Sequence changes in a nanobody against a PBS lyase surface

The nanobody covers a strand-rich face of PBS lyase from Archangiaceae, where a small greasy patch is ringed by charged residues, many of them acidic. Every structure here is a computed model, and so is every judgment about binding; none has been tested in the laboratory.

Target sequence: MRHSVKRCALSLIALLSWGAASTTLAQVDSRTASLSRQLGQGMEPGARSRAASGLGASDDPEALGPLCEGLKDTSEQVRAAAAQALGVLKEVAGVECLKARKGEPDSAARAAILASLKTLQSLKEQPPRFYVQLVDVKDRTGQLSPEVLRFTEARMRRKLSQMGAMVAPVRENKAAAQGVLRKYGVRGFRLQAEIHDTESGGLQVTMACISYPDQTLLGDVELHAAGAKPEDLLKVLAPRIIEEAADTFEWDT

Starting nanobody sequence: QVQLVESGGGSVQAGGSLRLSCAASGSTLSRYNMAWFRQAPGKGREGVAVILADPFYADAVKGRFTISQDNAKNTLYLQMNSLKPEDTAMYYCAALRASGRRNPLDNTSSVAYWGQGTQVTVSS

Structure prediction before any mutation:
């Protein structure tokens, strides 16, 4: 028997704590996928513009690609909406596609591009609060697709960025890393996440926190959730495990 | 129920090698992070190695010991090379909960399950 979600009666926690029931989205595209299709394939510029705005408001890093493609739309209204949505999404990687859009002929779309570039470049230029090397997520369940893992990593990176982290390169010598720490007066961390299945049919995410660049293991934290598809559980767990690590290891000190 | 059974212990002269194995029940390796601890006579249990996403080692064994696991065989390993008399101890396989703000090798509070142990004796 599948549990239905009562709009007015259920909290977010109740949805995550109940059985294997997936919500009404189990066999349909995700919200981001639906909006991306509308932006790419919608017949009317108004509908495409509303889809772009919805993607910007989604707080979903998966919206970045479709919005960058929207900058190439035949409709100036859609190009302007996509540009504005990139600024609302606040994914700093959007600077690249906004910069690539040179020679925009429409003044409103050009103004939206410049405004969003200003917003994202200001975010990029804020002094960092931490220096973080995020290692690729390890799947111990053996059942997650590479795409689910990539999106889980993207959500972790987004949360780190929102907290003011500067991301370290995957390869970096110790002296270079120490130079960054001295320049900004920040601490460095290496983060290693693993995903485990649980006896209840849910997922557990663990995250080891390592002092960087000296590579001293500081400890690890874990969170678990059940009652939805793995990819939906990870949408919640990915940002939460970053918060749990930050709290536990007192990154703000 | 989690069951952990160590094997591969024994006596060896200094400079020798041993490989310890830990047979784990069911889905233990997919559900827990695994570690080796040891207890020398008259001392408390101390962490030797843990396998998280990467392996981590106690300073006393870095470069000499290697932790690994084979999920298909449900088996955790400890390869011990260049053994010293100071390595003489009972070696325990352990399945861990998250340690929180403490290195899991620095205490036993994060251990959810212990094996029965296997003795390693290194003579001079």
């Amino acid at each position: 028997m599948r549990h239905s979600v009562k709009r007015c009666a259920l909290s977010l926690i109740a949805l995550l704590s109940w059985g294997a029931a997936s919500t009404t989205l189990a066999q349909v595209d995700s919200r981001t996928a639906s909006l991306s299709r509308q932006l790419g394939q919608g017949m009317e510029p108004g509908a495409r513009s509303r889809a772009a705005s919805g993607l910007g408001a989604s707080d979903d890093p998966e919206a970045l690609g479709p919005l960058c493609e929207g900058l190439k739309d035949t409709s100036e209204q859609v190009r302007a909406a996509a540009a504005q949505a990139l600024g609302v999404l606040k994914e700093v990687a959007g600077v690249e596609c906004l910069k690539a859009r040179k020679g925009e002929p429409d003044s409103a779309a050009r103004a939206a591009i410049l405004a969003s570039l200003k917003t994202l470049q200001s975010l990029k230029e804020q002094p960092p609060r931490f220096y973080v090397q995020l290692v690729d997520v390890k799947d111990r369940t053996g059942q997650l697709s590479p795409e689910v893992l990539r999106f889980t990593e993207a959500r972790m990176r987004r949360k780190l960025s929102q907290m003011g982290a500067m991301v370290a390169p995957v390869r970096e010598n110790k002296a270079a890393a120490q130079g960054v720490l001295r320049k900004y007066g920040v601490r460095g961390f290496r983060l290693q996440a693993e995903i485990h299945d649980t006896e209840s049919g849910g997922l557990q995410v663990t995250m080891a926190c390592i002092s960087y660049p000296d590579q001293t293991l500081l400890g690890d934290v874990e969170l678990h959730a059940a009652g939805a598809k793995p990819e939906d559980l990870l949408k919640v767990l990915a940002p939460r495990i970053i918060e749990e690590a930050a709290d536990t290891f007192e990154w703000d000190t | 129920q989690v069951q952990l059974v160590e094997s591969g212990g024994g006596s060896v002269q200094a400079g020798g090698s041993l490989r310890l194995s830990c047979a784990a029940s069911g889905s233990t390796l997919s559900r827990y992070n695994m570690a080796w601890f040891r207890q020398a006579p008259g001392k408390g249990r101390e962490g030797v190695a843990v396998i998280l996403a990467d392996p981590f080692y106690a300073d006393a064994v870095k470069g000499r010991f290697t932790i690994s696991q084979d999920n298909a065989k449900n088996t955790l390993y400890l390869q011990m090379n260049s053994l010293k008399p100071e390595d003489t101890a009972m070696y325990y396989c352990a399945a861990l909960r998250a340690s929180g703000r403490r290195n899991p090798l620095d205490n036993t509070s994060s251990v959810a399950y212990w094996g029965q142990g296997t003795q390693v004796t290194v003579s001079s």

Numbering runs sequentially along each chain. On the target, Ala208, Ile210 and Leu217 form the greasy patch, with Glu194, Asp197, Glu199, Asp220 and Glu222 among the acids around it. In the starting nanobody, CDR1 brings Arg31 to Glu199. CDR2 sets Leu52 and Phe56 on the patch and Asp54 beside Arg190. CDR3 runs along Leu217 to Glu222 and reaches Phe249 and Glu250 near the chain's end. This nanobody is the first reference; a candidate replaces it only if its predicted binding is better.

1. The first mutation is Arg101→Pro in CDR3. The candidate comes out ahead in the prediction and becomes the reference. Arg101 packs on Phe249 and forms a salt bridge with Glu250; Pro101 gives up that charge pair and rests on Thr248 and Phe249. Proline's stiffness may help hold the loop in its bound shape.

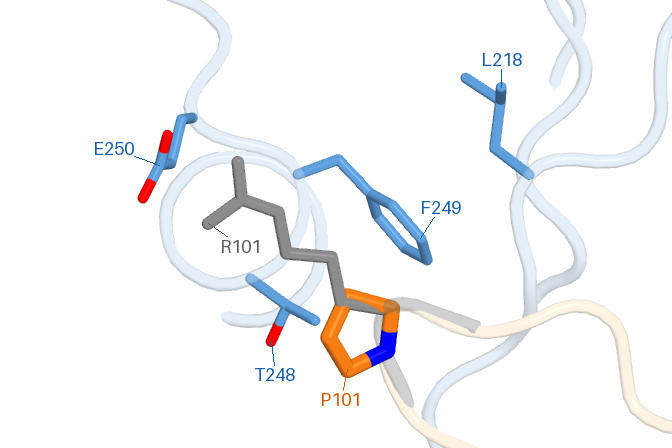
Arg101→Pro, with the old side chain in gray, the new one in orange and target residues Leu218, Thr248, Phe249 and Glu250 in blue. Here and below, any dashes link polar atoms that lie close in one sampled model; the text follows the consensus of the predictions, so the two can differ.

2. Ala98→Ser, also in CDR3, brings a large predicted loss, and the reference stays. Ser98 still touches the target's Asp220, Val221 and Glu222, but its backbone hydrogen bond to Glu222 is gone, while the side chain of Ser99 gains one to the backbone of Asp220. These modest shifts do not account for so large a fall.

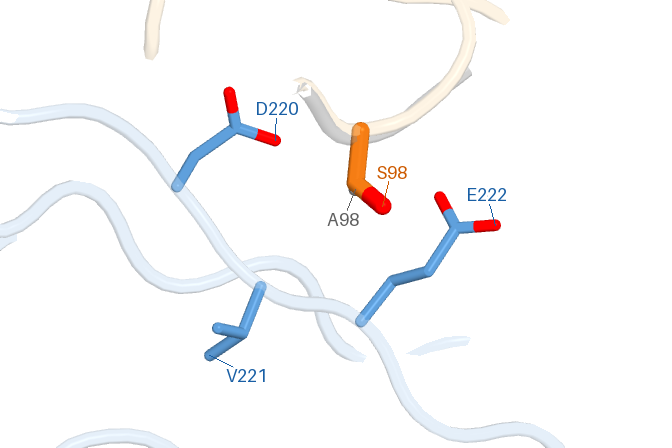
Ala98→Ser beside target residues Asp220, Val221 and Glu222.

3. Ser30→His in CDR1 is paired with Phe56→Leu in CDR2. Computed binding goes down sharply, so the reference is kept. His30 keeps a backbone bond to His196 but loses the one to Asp197, and Asn33 and Ala53 lose their bonds to Glu194 and Lys138. Leu56 still meets Ile210 and Leu217, though without an aromatic ring it probably covers them less fully. The two effects cannot be separated.

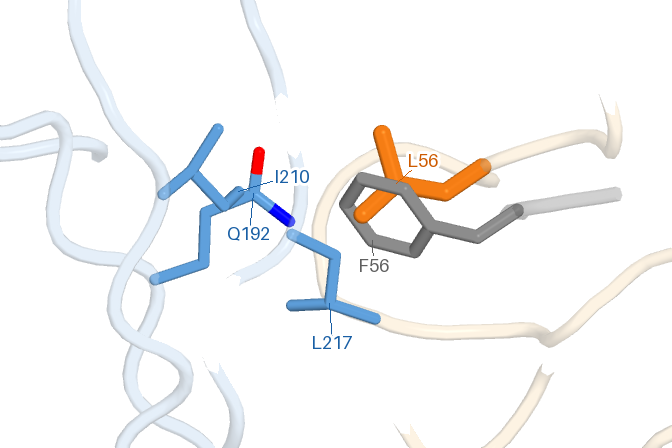
Phe56→Leu near target residues Gln192, Ile210 and Leu217.

4. Two CDR3 mutations, Ser99→Thr and Asn103→Ile, arrive together, and predicted affinity falls far below the reference, which stands. In the reference, Ser99 holds Asp220 through its backbone and Asn103 lies on Leu217. The model cannot place the candidate reliably, so there are no new contacts to compare. Perhaps a polar side chain suits position 103 better than a greasy one.

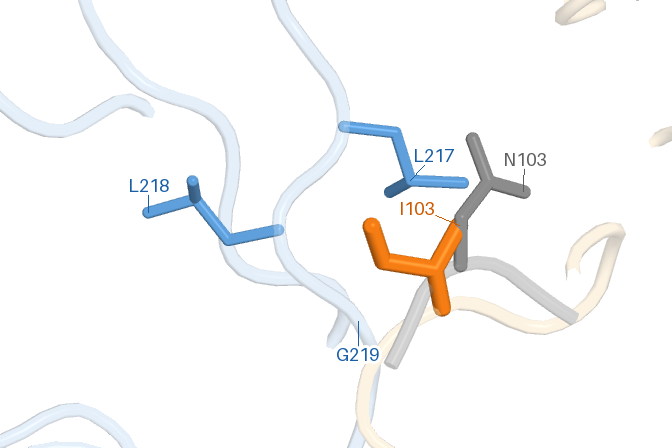
Asn103→Ile near target residues Leu217, Leu218 and Gly219.

5. Arg31→Leu in CDR1 is tested alone and falls behind in the prediction, by a plain margin; the reference is unchanged. Leu31 still lies against Asp197 and Glu199 and adds Thr198, and Asp54 even gains hydrogen bonds to Gln192. The likely cost is charge: leucine offers nothing positive to two acidic neighbors.

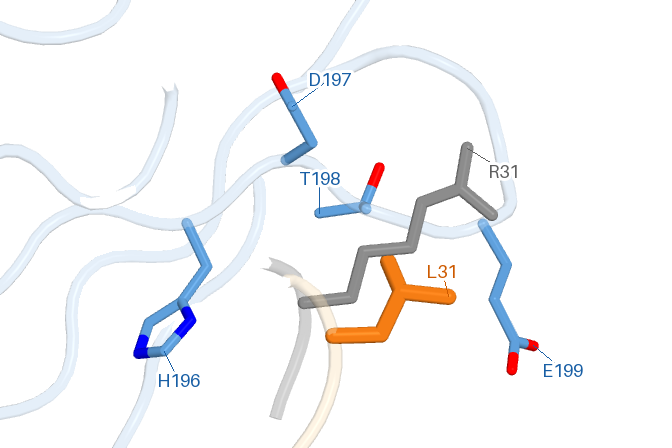
Arg31→Leu among target residues His196, Asp197, Thr198 and Glu199.

6. In CDR2, Asp54→Phe is combined with Phe56→Ile. The result is a large predicted loss, and the reference remains. Phe54 spreads over Val135, Arg190, Gln192 and Ile210, replacing a salt bridge with Arg190, while Ile56 keeps Leu217 but lets go of Ile210. Arg31 and Ala53 also lose contacts with Asp197 and Glu194. Phe54's bulk may push the loop out of place, but the pair hides each mutation's share.

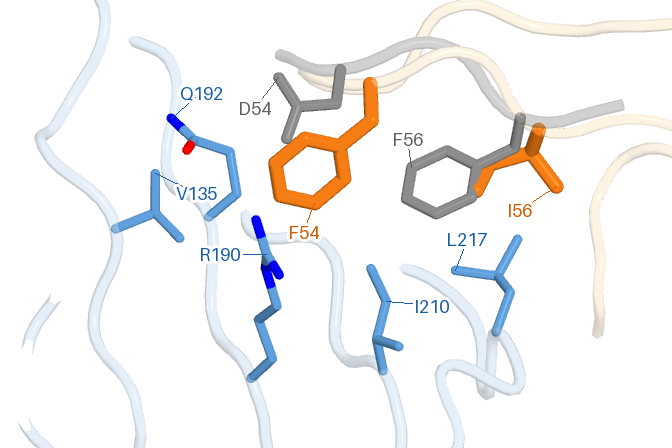
Asp54→Phe and Phe56→Ile with target residues Val135, Arg190, Gln192, Ile210 and Leu217.

7. Asn33→Ser in CDR1 joins Gly100→Arg in CDR3. This candidate lands far behind in the prediction, leaving the reference in place. Asn33 hydrogen-bonds to Glu194, and Gly100 pairs backbone to backbone with Asp220. No dependable placement emerges for the candidate. Glycine has no side chain, so arginine's bulk may simply not fit there, though Ser33 could contribute.

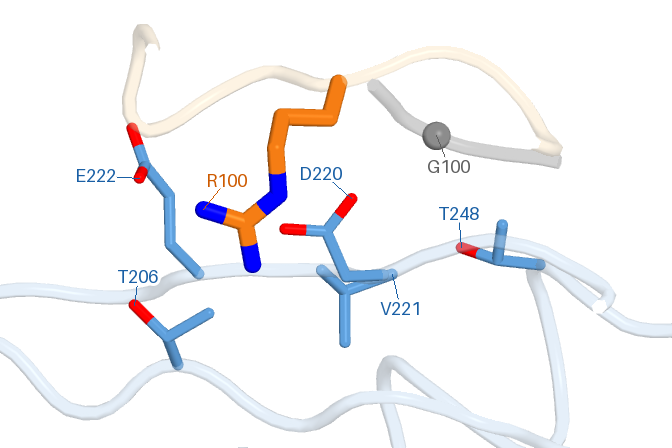
Gly100→Arg laid onto the earlier design's pose, with target residues Thr206, Asp220, Val221, Glu222 and Thr248.

8. Asp54→Asn in CDR2 comes with Thr108→Pro, at the far end of CDR3. There is a predicted gain, and the candidate becomes the reference. Asn54 gives up the salt bridge with Arg190 but still packs on Gln192; position 108 has no steady contact with the target before or after. Elsewhere, Leu52 reaches Asp220, and Asn103 gains bonds to the backbones of Leu217 and Leu218. Asparagine, neutral and polar, is a reasonable neighbor for glutamine, but the gain belongs to the pair.

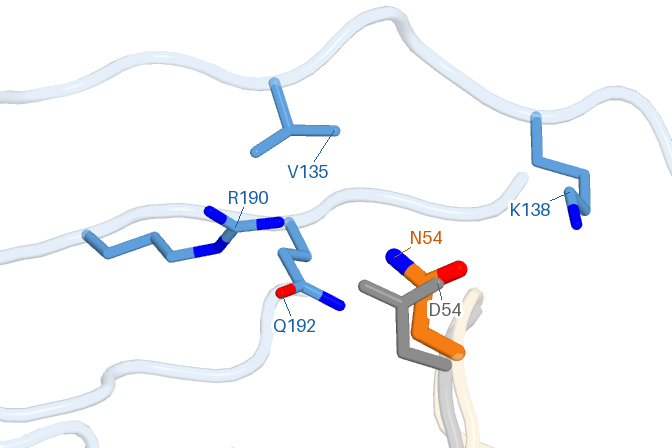
Asp54→Asn near target residues Val135, Lys138, Arg190 and Gln192.

9. Pro101→Leu and Asn103→Gly both fall in CDR3. Predicted affinity drops a long way, and the reference holds. Pro101 sits on Thr248 and Phe249, while Asn103 packs on Leu217 and bonds to the backbones of Leu217 and Leu218. The candidate has no reliable placement. Losing a proline and adding a glycine should both loosen the loop, a possible cause.

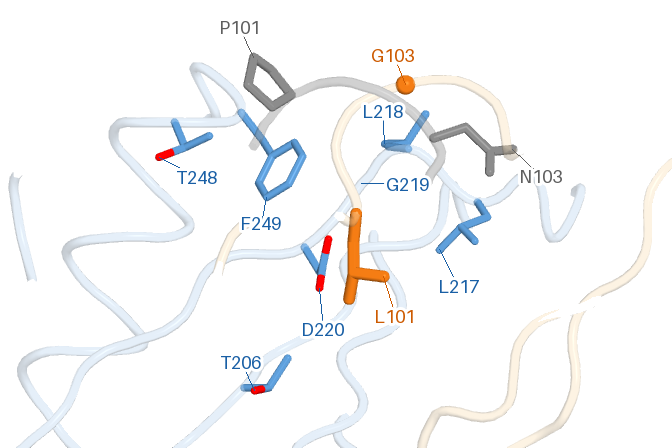
Pro101→Leu and Asn103→Gly laid onto the earlier design's pose, with target residues Thr206, Leu217, Leu218, Gly219, Asp220, Thr248 and Phe249.

10. Arg102→Val and Asn103→Ser, side by side in CDR3, leave computed binding essentially level, and the reference is retained. Val102 keeps the backbone pairing with Leu218. Ser103 loses the side-chain bond to Leu217's backbone but keeps its packing there and its own backbone pairing with Leu218. The surviving backbone bonds may explain why so little changes.

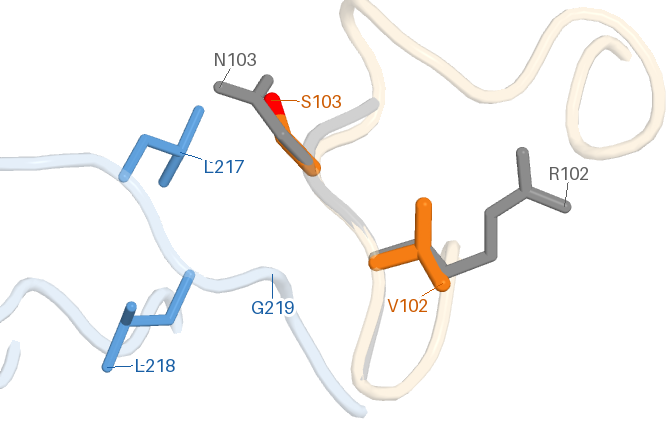
Arg102→Val and Asn103→Ser near target residues Leu217, Leu218 and Gly219.

11. Ser30→Leu in CDR1 is joined by Pro101→Gln in CDR3. The candidate trails badly in the prediction, so the reference stays. Ser30 makes backbone bonds to His196 and Asp197, and Pro101 covers Thr248 and Phe249; the candidate cannot be placed with any certainty. Greasy leucine is a poor match for acidic Asp197, but the glutamine may be equally to blame.

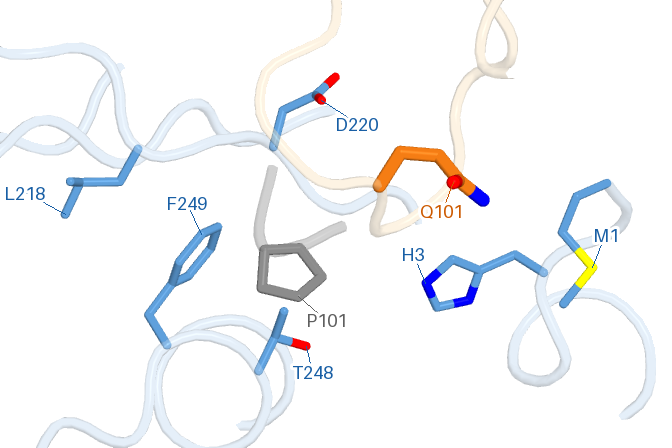
Pro101→Gln laid onto the earlier design's pose, with target residues Met1, His3, Leu218, Asp220, Thr248 and Phe249.

12. Ser30→Arg in CDR1 is combined with Leu52→Phe in CDR2. Computed binding goes up, and the candidate becomes the reference. Arg30 trades backbone bonds to His196 and Asp197 for a salt bridge with Asp197 and packing on Thr141. Phe52 stays on Ala208, Leu217 and Asp220 and adds Glu194; its backbone bond moves from Gln192 to Arg140. New charge pairing and a larger greasy surface both plausibly help, in unknown proportion.

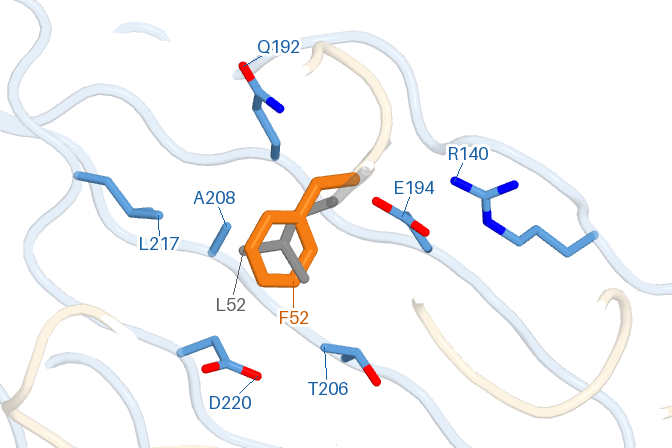
Leu52→Phe among target residues Arg140, Gln192, Glu194, Thr206, Ala208, Leu217 and Asp220.

13. Ala98→Ser returns, now on the newer reference. This time the prediction shows no real difference, and the reference is kept. Ser98 again touches Asp220, Val221 and Glu222 and again loses the backbone bond to Glu222; Arg31 also loses its salt bridge with Glu199. The contacts do not explain why the same mutation costs so much in the earlier background and so little here.

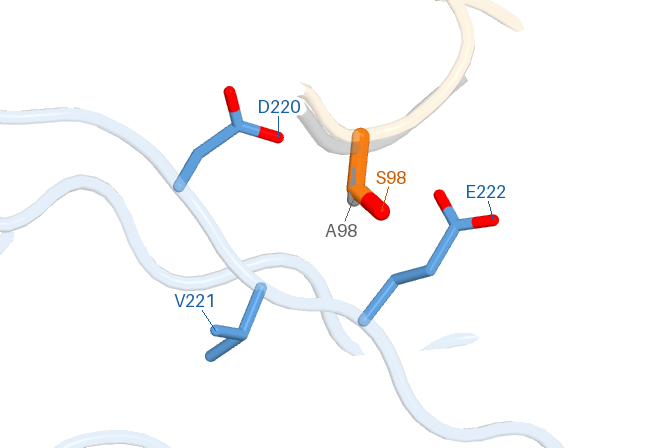
Ala98→Ser, in the later background, beside target residues Asp220, Val221 and Glu222.

14. Leu29→Gly in CDR1 and Ser99→Ala in CDR3 give a large predicted loss; the reference does not change. Leu29 makes only slight contact with Arg140, and Ala99 keeps the backbone bond to Asp220. Yet Arg30 leaves Thr141, and Phe52 and Ala98 lose backbone bonds to Arg140 and Glu222, despite new bonds from Ser27 to Glu199 and from Arg31's backbone to Gln204. Glycine's flexibility may unsettle CDR1, though Ala99 is not cleared.

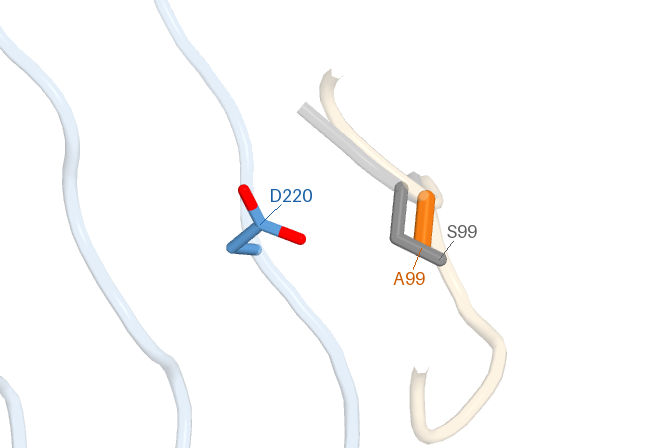
Ser99→Ala near target residue Asp220.

15. Ala98→Lys and Arg102→Pro are both in CDR3. Predicted affinity falls steeply, and the reference survives. Ala98 nestles against Asp220, Val221 and Glu222, and Arg102 pairs with Leu218 through its backbone; the candidate has no trustworthy placement. Lysine's charge suits the acids, but its length may be too much for a spot filled by alanine. Pro102 may also share the cost.

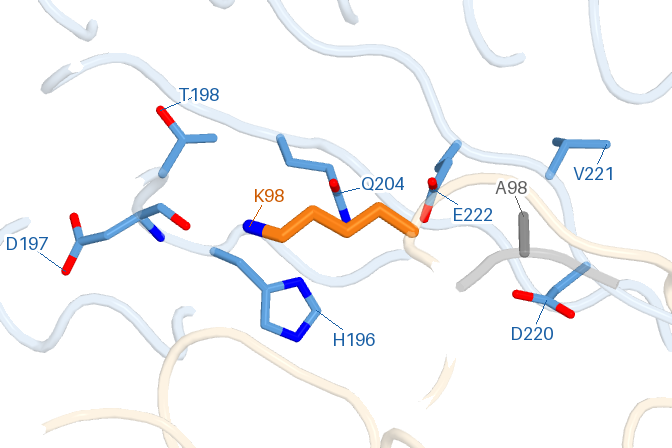
Ala98→Lys laid onto the earlier design's pose, with target residues His196, Asp197, Thr198, Gln204, Asp220, Val221 and Glu222.

16. Arg31→Gly in CDR1 is paired with Pro101→Val in CDR3. The candidate comes out far behind in the prediction, and the reference stands. Arg31 packs on Asp197 and Glu199 and forms a salt bridge with Glu199; Pro101 covers Thr248 and Phe249. Again the model gives no clear placement. Glycine removes the positive charge facing those acids, a likely part of the loss, but Val101 is not isolated.

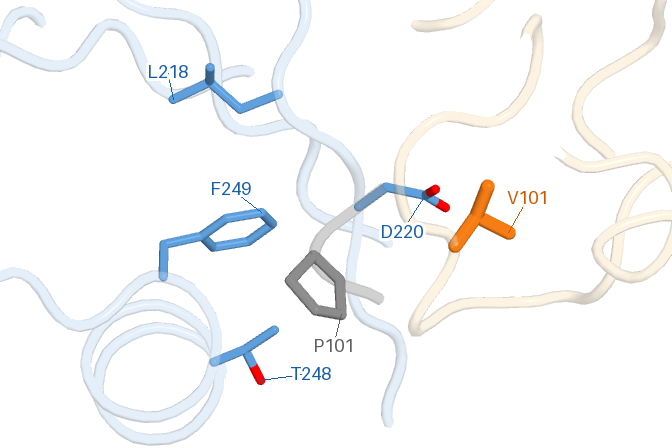
Pro101→Val laid onto the earlier design's pose, with target residues Leu218, Asp220, Thr248 and Phe249.

The overall best is the candidate from paragraph 12, predicted to bind far better than the starting nanobody. It carries Ser30→Arg, Leu52→Phe, Asp54→Asn, Arg101→Pro and Thr108→Pro.

Final nanobody sequence: QVQLVESGGGSVQAGGSLRLSCAASGSTLRRYNMAWFRQAPGKGREGVAVIFANPFYADAVKGRFTISQDNAKNTLYLQMNSLKPEDTAMYYCAALRASGPRNPLDNPSSVAYWGQGTQVTVSS

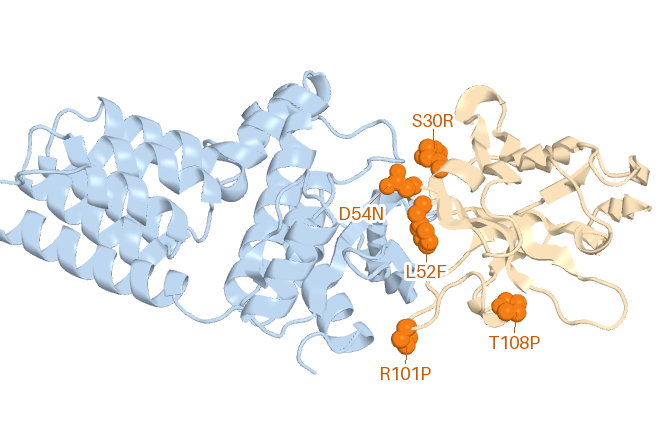
The whole final complex, with the target in pale blue, the binder in pale orange and the side chains that differ from the start as orange spheres.

What this target wants, as far as the predictions show, is positive charge from CDR1, greasy surface from CDR2 and a well-held CDR3. At position 31, they favor arginine facing Asp197 and Glu199: leucine alone is worse, and glycine fails in company. Arginine at 30 looks useful beside Asp197, though it is tested only with Phe52. On the patch of Ala208, Ile210 and Leu217, aromatic side chains at 52 and 56 are favored; both replacements for Phe56 fail, each with a partner. Position 54 seems to suit a small polar residue near Gln192 better than a bulky aromatic.

In CDR3, proline at 101 is the clearest gain, since it is tested alone; leucine, glutamine and valine there all accompany large losses. Position 103 tolerates serine alongside Val102, whereas isoleucine and glycine appear in failed pairs. Keeping Ser99 and Gly100 beside Asp220 is the cautious choice. Alanine is the safer residue at 98, because serine's effect depends on the background and lysine fails with a partner. Above all, the predictions advise against bulk in the tight parts of CDR3 and against giving up positive charge opposite the acids.